# Shaping a nanobody against a Veronia nyctiphanis DUF3293 domain-containing protein

Target sequence: MNFLFCHYFKYGMENEVMPESSILWKHYQTPCFDVPTSIDFSSFGIITASNPESIAHTDAQNNERNAQLEHYISECGWEYVSLTAGSPDMLWQESSFAVKANRSDLFAVSETWQQNAFYWVNNKNLILVPVLLAPHFQPVNLGHFDNRLTF

Starting nanobody (VHH): QVQLQESGGGLVQPGGSLRLSCAASGRLFSLFGMGWFRQAPGKGREFVASIIYNGGSTDYTDSVKGRFTISRDNAKNTMYLQMNNLKPEDTATYYCARGGPTTLDWDLESYRHWGQGTQVTVSS

Co-folded model of the target and the binder:
Amino acid sequence: MNFLFCHYFKYGMENEVMPESSILWKHYQTPCFDVPTSIDFSSFGIITASNPESIAHTDAQNNERNAQLEHYISECGWEYVSLTAGSPDMLWQESSFAVKANRSDLFAVSETWQQNAFYWVNNKNLILVPVLLAPHFQPVNLGHFDNRLTF
Amino acid sequence: QVQLQESGGGLVQPGGSLRLSCAASGRLFSLFGMGWFRQAPGKGREFVASIIYNGGSTDYTDSVKGRFTISRDNAKNTMYLQMNNLKPEDTATYYCARGGPTTLDWDLESYRHWGQGTQVTVSS
Repeated sequence: MNFLFCHYFKYGMENEVMPESSILWKHYQTPCFDVPTSIDFSSFGIITASNPESIAHTDAQNNERNAQLEHYISECGWEYVSLTAGSPDMLWQESSFAVKANRSDLFAVSETWQQNAFYWVNNKNLILVPVLLAPHFQPVNLGHFDNRLTF
Repeated sequence: QVQLQESGGGLVQPGGSLRLSCAASGRLFSLFGMGWFRQAPGKGREFVASIIYNGGSTDYTDSVKGRFTISRDNAKNTMYLQMNNLKPEDTATYYCARGGPTTLDWDLESYRHWGQGTQVTVSS
């Protein structure tokens, strides 16, 4: 997401060209995941605090935001696994968490960390869920989660 | 770690009113659901009311509907319970509790952090 978002963000804002919501939404439909440990959950969400509103942030800013998100996940007592989400070529990458919590909770968390969308996995079925983009888009079934894993 | 501090309890006559407050320490109060529970002498702790992280949904036990109102002020890291038309059966220690962002659950196990309690006594 960050590589594509960084490219389109350069054209955004009122005095700059912003990427259209439909372009962002299309790019979110091609995620890849680098999962260093197995995920033993049948239902979970993949969430991040990186690059709020798809506005590129520095690694230091994103690390601090994700440390806060990780602390929050721990305070809730949710099981989780760290992973990396990225573009098909993995030139764009974001540190992320696979979190065993219900979908409505992870929606609320993603909204609070100002995320445009997050991913939901139920019995290997991968769904793109709009958050800040929800007024304009509906959830999209992206097929089997395993087809998005990098090795 | 988070600490929850109840206040506003006391002695009140039947038909009276009290407002309980729960002040939360720690970060990210606006990301947690909150609840009120109560425990009468010799009884278990029971659900009273709950409110989700942004205040958009609430739930109440049947015996308090229409009399009690749960609310929150995320800017002040505080949750409230307005108790009106109090009855002797409302006499209990009242506890605030913190759960996940959309927790409206009545089960104690859904709430991971608890306050120390404040006493409410309704007596003529």

The site spans two helical stretches of the target, Gln68 to Cys76 and Ser104 to Trp113, plus the loop residues Gly77 and Trp78. It mixes aromatic surfaces with acidic side chains, and the nanobody meets it with its three binding loops, CDR1, CDR2 and CDR3. Numbering runs sequentially along each chain and follows no antibody scheme.

All structures and outcomes here come from computed predictions, not from measurements. Each variant carries substitutions in the nanobody and is compared with the parent sequence, the best design up to that point.

## CDR1 and CDR3 along the two helices

Variant 1 changes Thr102 to Asn in CDR3, and predicted binding is essentially unchanged. Threonine packs against and hydrogen-bonds to target Ser104 and Asp105. Asparagine bonds to the Ser104 backbone and to Asp105, so one small polar residue appears to stand in for another. The parent sequence keeps threonine.

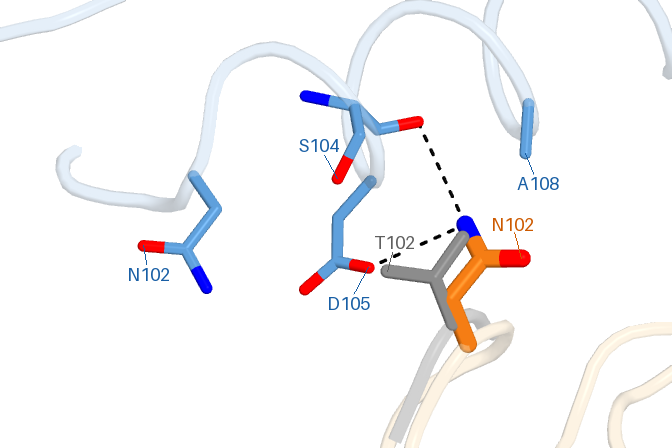
Thr102 to Asn beside the target's Asn102, Ser104, Asp105 and Ala108, with the old side chain gray, the new one orange and target residues blue. The close-ups each come from a single predicted structure, whose polar contacts are dashed; some don't hold up in repeat predictions, and the text doesn't count them.

Variant 2, Leu28 to Tyr in CDR1, ranks better and becomes the parent sequence. Both side chains rest against target Tyr72, so no new partner explains the gain. An aromatic ring may simply fit that surface better than a branched chain.

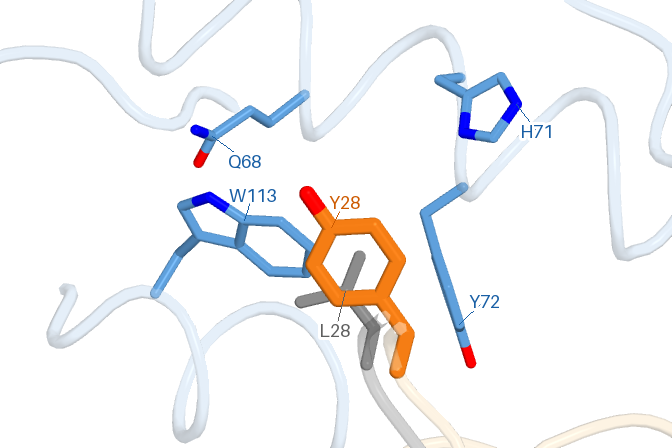
Leu28 to Tyr near target Gln68, His71, Tyr72 and Trp113.

Variant 3 combines Tyr28 to Phe with Arg112 to Ala and His113 to Thr in CDR3. Predicted binding is improved, and all three are carried forward. Without the hydroxyl, the ring at 28 reaches target Gln68, His71 and Trp113 as well as Tyr72. Nanobody Ala112 settles against target Cys76, which arginine only grazes, while nanobody position 113 stays peripheral. Better packing plausibly outweighs a lost hydrogen bond between nanobody Tyr53 and target Glu111, though no single substitution can be credited.

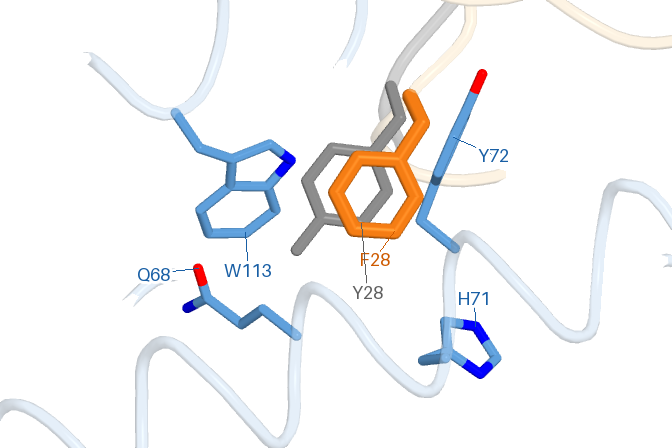
Tyr28 to Phe among target Gln68, His71, Tyr72 and Trp113.

Variant 4 makes two CDR3 substitutions, Arg98 to Ser and Thr102 to Asn. It is expected to enhance affinity and becomes the parent sequence. Serine gives up the salt bridge to target Glu75, but nanobody framework residue Val2 now lies against that glutamate and makes a backbone hydrogen bond to it. Asparagine, like threonine, bonds to target Ser104 and Asp105. Its neutral result in variant 1 hints that position 98 is responsible, but the background differs.

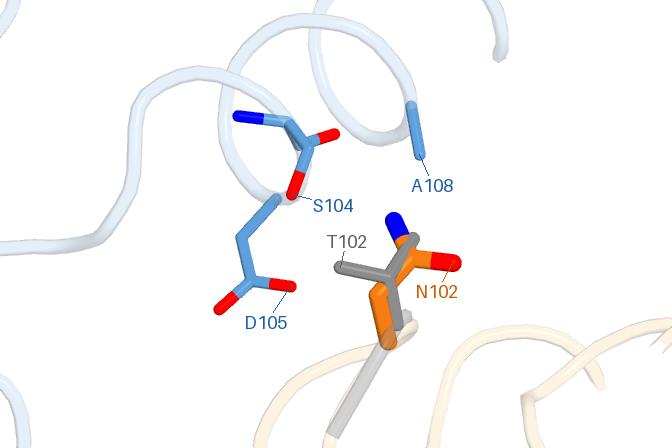
Thr102 to Asn beside target Ser104, Asp105 and Ala108.

## The surface around target Tyr72

Variant 5 changes Phe28 to Trp and Phe32 to Asn, both in CDR1, and scores far below the parent sequence. Tryptophan keeps the partners of Phe28 and adds target Glu75. Asn32 trades packing against target Tyr72, Glu75 and Cys76 for a hydrogen bond to Tyr72, and nanobody Leu31 loses contact with target Trp113. The new polar contact seems a poor exchange for nonpolar packing, although the larger ring may share the blame.

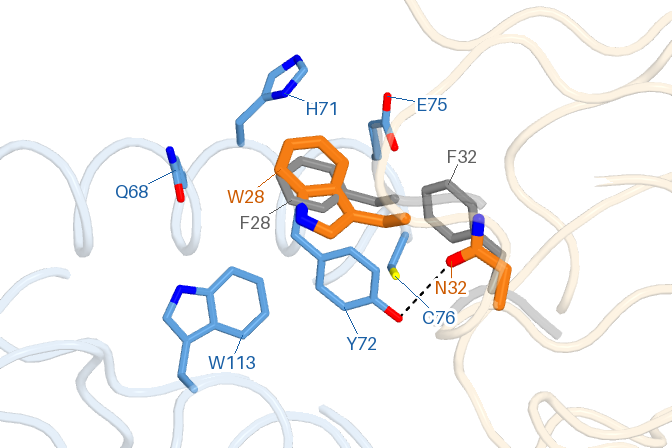
Phe28 to Trp and Phe32 to Asn near target Tyr72, Glu75, Cys76 and Trp113.

In variant 6, Phe28 to Asn and Phe32 to Leu, predicted binding is greatly reduced. Both positions now pack only against target Tyr72, though Asn28 hydrogen-bonds to target Glu75. Farther away, nanobody Tyr53 and Pro101 lose target Ala108, and nanobody Asn102 swaps its bond to Ser104 for another to Asp105. This suggests that smaller CDR1 side chains alter how the whole nanobody sits.

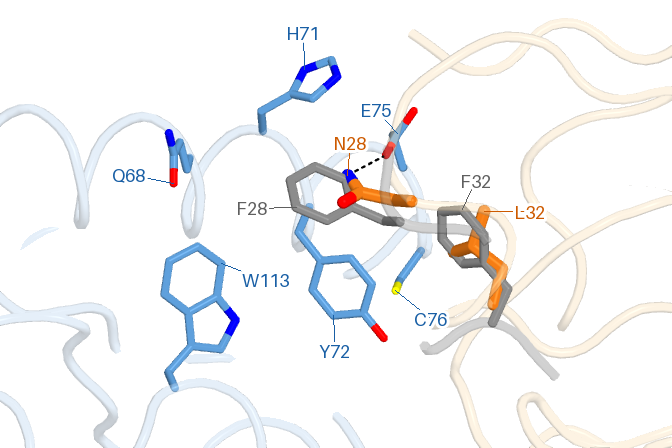
Phe28 to Asn and Phe32 to Leu near target Tyr72, Glu75, Cys76 and Trp113.

Variant 7 carries Phe28 to Tyr and Leu31 to Ile in CDR1, with Pro101 to Ser in CDR3, and ranks far worse. In the parent sequence, Leu31 lies against target Tyr72, Thr112 and Trp113, and Pro101 against target Tyr72, Trp78, Asp105, Ala108 and Val109. The variant cannot be placed reliably, so disrupted nonpolar packing is only a likely explanation.

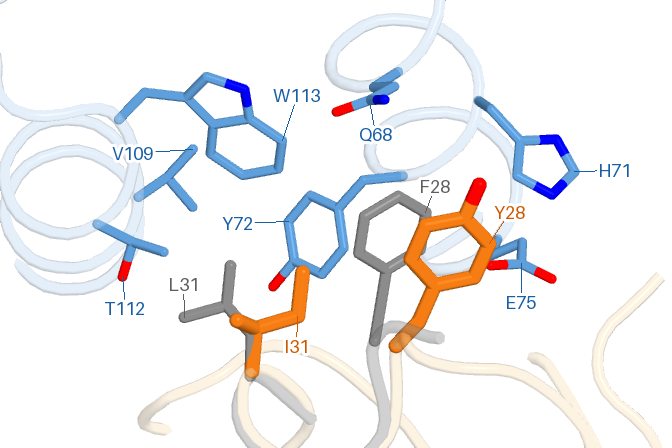
Phe28 to Tyr and Leu31 to Ile, overlaid on the parent pose near target Tyr72, Thr112 and Trp113.

Variant 8 changes Arg27 to Tyr and Phe28 to Val in CDR1, and Gly99 to Ala in CDR3. It is expected to reduce affinity sharply. Positions 27 and 99 have little contact before or after, whereas Val28 holds none of the phenylalanine's partners. Valine is probably too short, although its effect is not isolated.

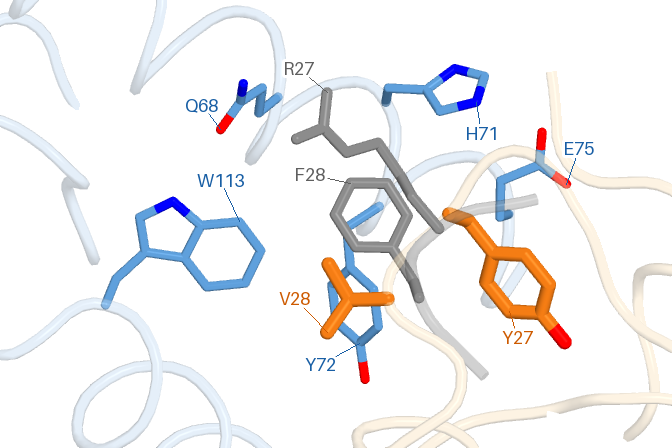
Phe28 to Val and Arg27 to Tyr near target Gln68, His71, Tyr72 and Trp113.

## The helix end and loop, target Glu75 to Trp78

Variant 9, Ala112 to Asn in CDR3, scores about level with the parent sequence, which keeps alanine. Alanine touches target Cys76, while asparagine spreads over Glu75, Cys76 and Gly77 and hydrogen-bonds to the Glu75 backbone. The added contacts may only repay the cost of stripping water from the amide.

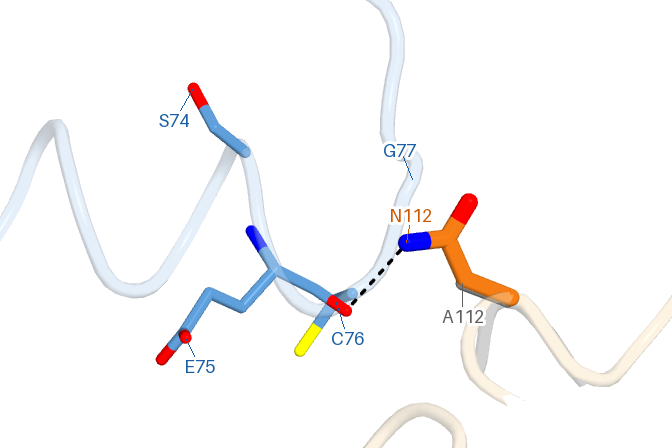
Ala112 to Asn beside target Ser74, Glu75, Cys76 and Gly77.

Variant 10 pairs Phe28 to Lys with Gly100 to Leu in CDR3 and ranks far worse. No dependable complex is predicted. Lysine puts a charge in place of a well-packed ring, and leucine adds bulk where glycine just skims target Tyr72, Cys76, Trp78 and Asp105. Either could interfere.

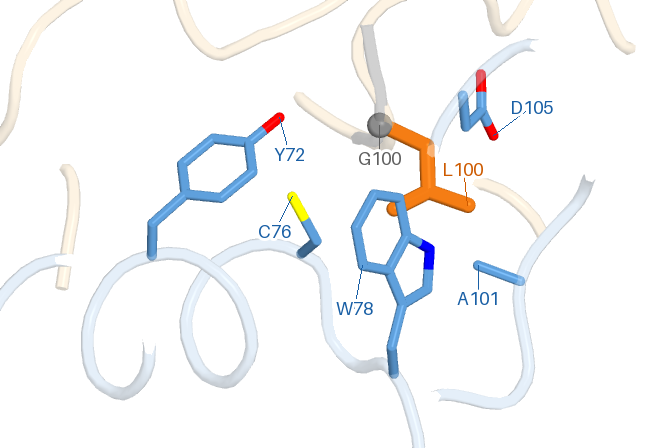
Gly100 to Leu, overlaid on the parent pose near target Tyr72, Cys76, Trp78 and Asp105.

With Phe32 to Tyr alone, in variant 11, predicted binding is reduced. The ring still meets target Tyr72, Glu75 and Cys76 and gains a hydrogen bond to Glu75, but nanobody Phe28 loses contact with target His71. Accommodating the hydroxyl may displace CDR1 enough to cost more than the bond returns.

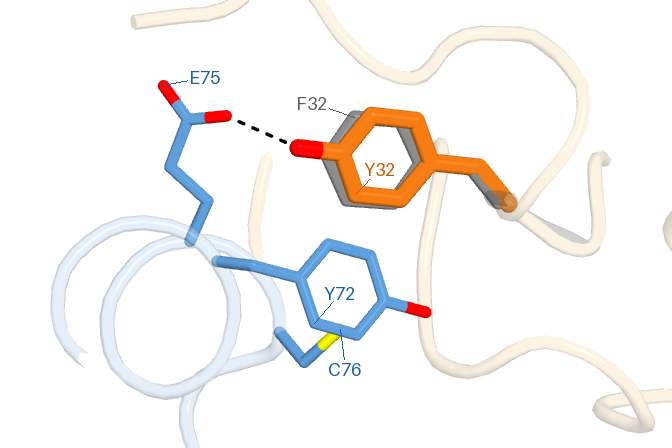
Phe32 to Tyr beside target Tyr72, Glu75 and Cys76.

Variant 12 introduces Leu31 to Phe, Gly99 to Val and Gly100 to Tyr, and scores far below the parent sequence. All three add bulk, one where leucine already fits against target Tyr72 and Trp113, and two where glycines pass close to target Cys76. Crowding is a reasonable inference, but there is no trustworthy pose to confirm it.

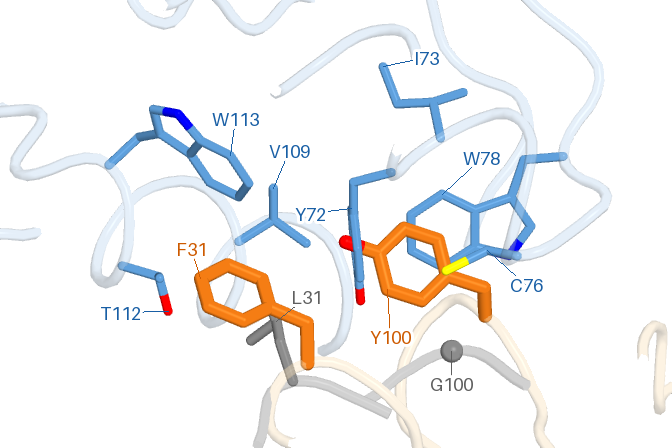
Leu31 to Phe and Gly100 to Tyr, overlaid on the parent pose near target Tyr72, Cys76, Trp78 and Trp113.

## Across the site, from target Asp105 to Tyr72

Variant 13 changes Tyr53 to Phe in CDR2 and Gly100 to Asn, and predicted binding is greatly reduced. Tyr53 ordinarily rests on target Ala108, but the variant's contacts are too uncertain to read. The lost hydroxyl may matter, or even a modest polar side chain may be too large at position 100.

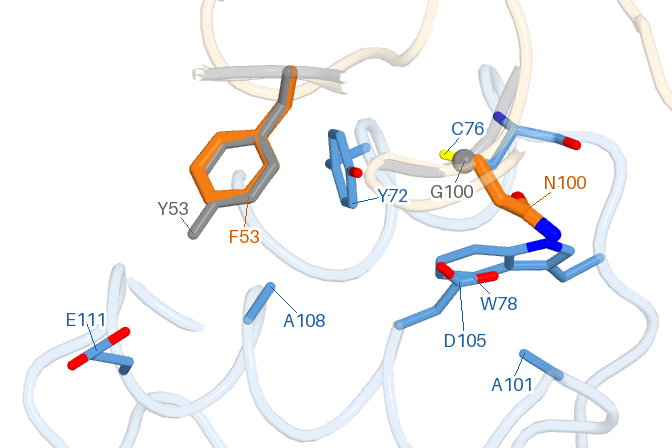
Tyr53 to Phe and Gly100 to Asn, overlaid on the parent pose near target Trp78, Asp105, Ala108 and Glu111.

Variant 14, Pro101 to Glu, ranks far worse and yields no reliable binding arrangement. Proline stiffens CDR3 and fills a largely nonpolar patch that includes target Tyr72, Trp78 and Val109. Glutamate would loosen the loop and bring a negative charge near target Asp105, and either effect could explain the result.

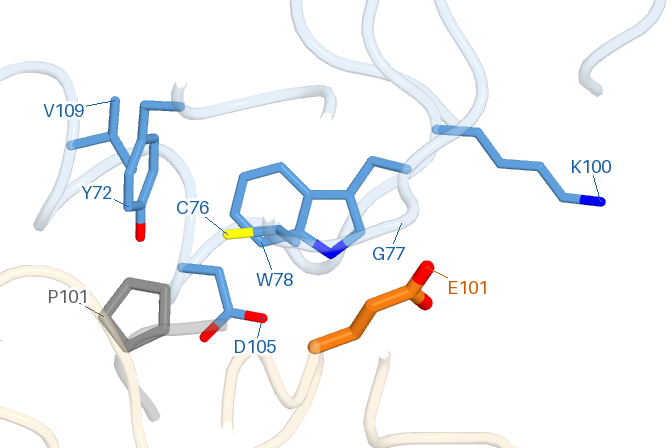
Pro101 to Glu, overlaid on the parent pose near target Tyr72, Trp78, Asp105 and Val109.

Variant 15 combines Arg27 to Thr, Tyr53 to Trp and Asn102 to Gly, and is expected to reduce affinity substantially. Position 27 loses its faint contact with target Gln68, and tryptophan only brushes target Ala108. Glycine keeps the backbone hydrogen bond to target Asp105 but loses the bond to Ser104. New backbone bonds from nanobody Gln1 to target His71 and Glu75 apparently do not compensate.

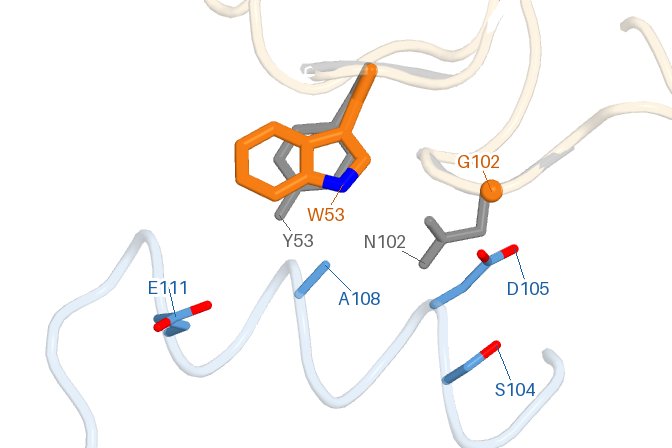
Asn102 to Gly and Tyr53 to Trp near target Ser104, Asp105, Ala108 and Glu111.

Variant 16, Phe28 to Leu with Asn102 to Phe, scores far below the parent sequence. It removes the ring beside target Tyr72 and puts a large nonpolar group where asparagine bonds to target Ser104. Its placement is uncertain, so contacts cannot apportion the loss.

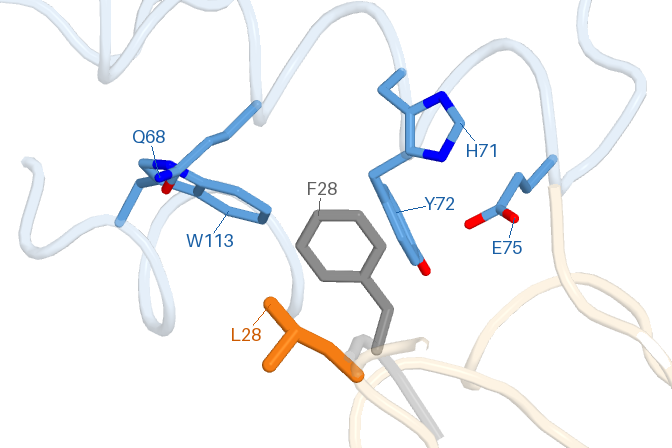
Phe28 to Leu, overlaid on the parent pose near target Gln68, His71, Tyr72 and Trp113.

Variant 17 restores two starting residues, Phe28 to Leu and Asn102 to Thr, and ranks far worse. Leucine keeps target Tyr72 and Trp113 but misses Gln68 and His71. Threonine still bonds to target Ser104 and Asp105, and nanobody Gln1 gains a backbone bond to His71. Because threonine and asparagine rank alike in variant 1, the missing ring is the likelier cause.

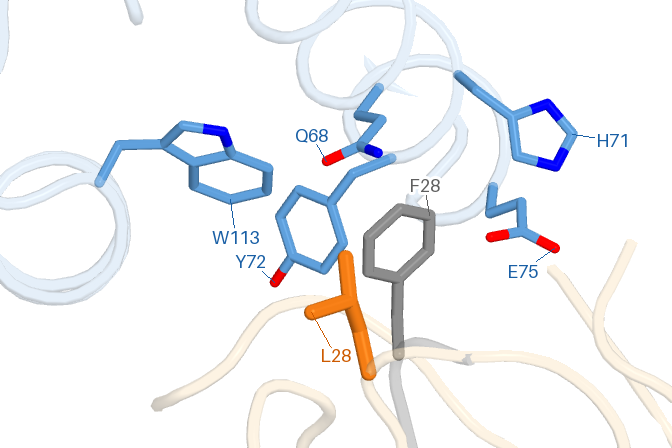
Phe28 to Leu among target Gln68, His71, Tyr72 and Trp113.

Variant 18 changes only Gly100 to Leu, and predicted binding is greatly reduced. No convincing complex emerges, so this substitution alone is enough to cause a drop like that of variant 10. Glycine's light contacts probably reflect a lack of room beside target Cys76 and Trp78, or a backbone turn that other residues adopt poorly.

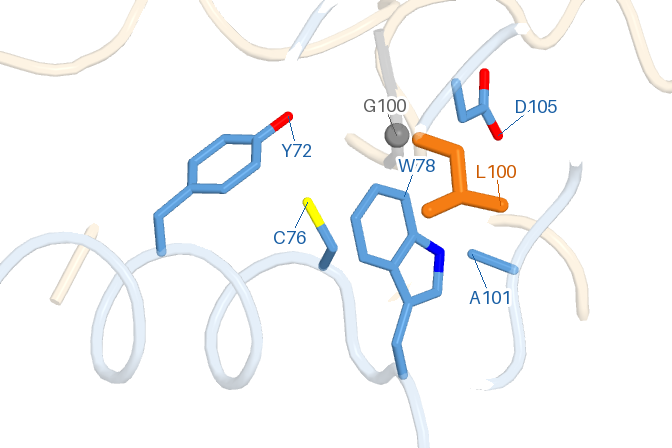
Gly100 to Leu, overlaid on the parent pose near target Tyr72, Cys76, Trp78 and Asp105.

## The interface as a whole

The best design is variant 4, which ranks far better than the start and has a confidently predicted interface. It carries Leu28 to Phe, Arg98 to Ser, Thr102 to Asn, Arg112 to Ala and His113 to Thr.

Final nanobody: QVQLQESGGGLVQPGGSLRLSCAASGRFFSLFGMGWFRQAPGKGREFVASIIYNGGSTDYTDSVKGRFTISRDNAKNTMYLQMNNLKPEDTATYYCASGGPNTLDWDLESYATWGQGTQVTVSS

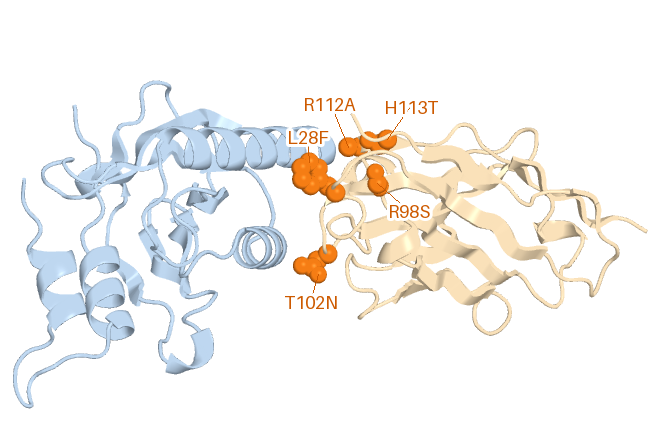
The final complex, with the target pale blue, the nanobody pale orange and side chains that differ from the start as orange spheres.

The predictions favor a binder that surrounds target Tyr72 with closely fitted nonpolar side chains. In CDR1, Phe28 extends to target Gln68, His71 and Trp113, Leu31 bridges the helices, and Phe32 covers target Glu75 and Cys76. In CDR3, they favor glycine at 100, proline at 101 and a small hydrogen-bonding residue, asparagine or threonine, at 102. Nanobody Tyr53 and Val2 add supporting contacts, nanobody position 112 accepts alanine or asparagine, and the salt bridge from position 98 appears dispensable.

The predictions disfavor bulk at nanobody position 100, glutamate at 101 and a hydroxyl on the ring at 32. Every variant that replaces Phe28 also ranks far worse, although each carries other substitutions. On this surface, preserving the modelled packing appears to matter more than adding hydrogen bonds around target Glu75.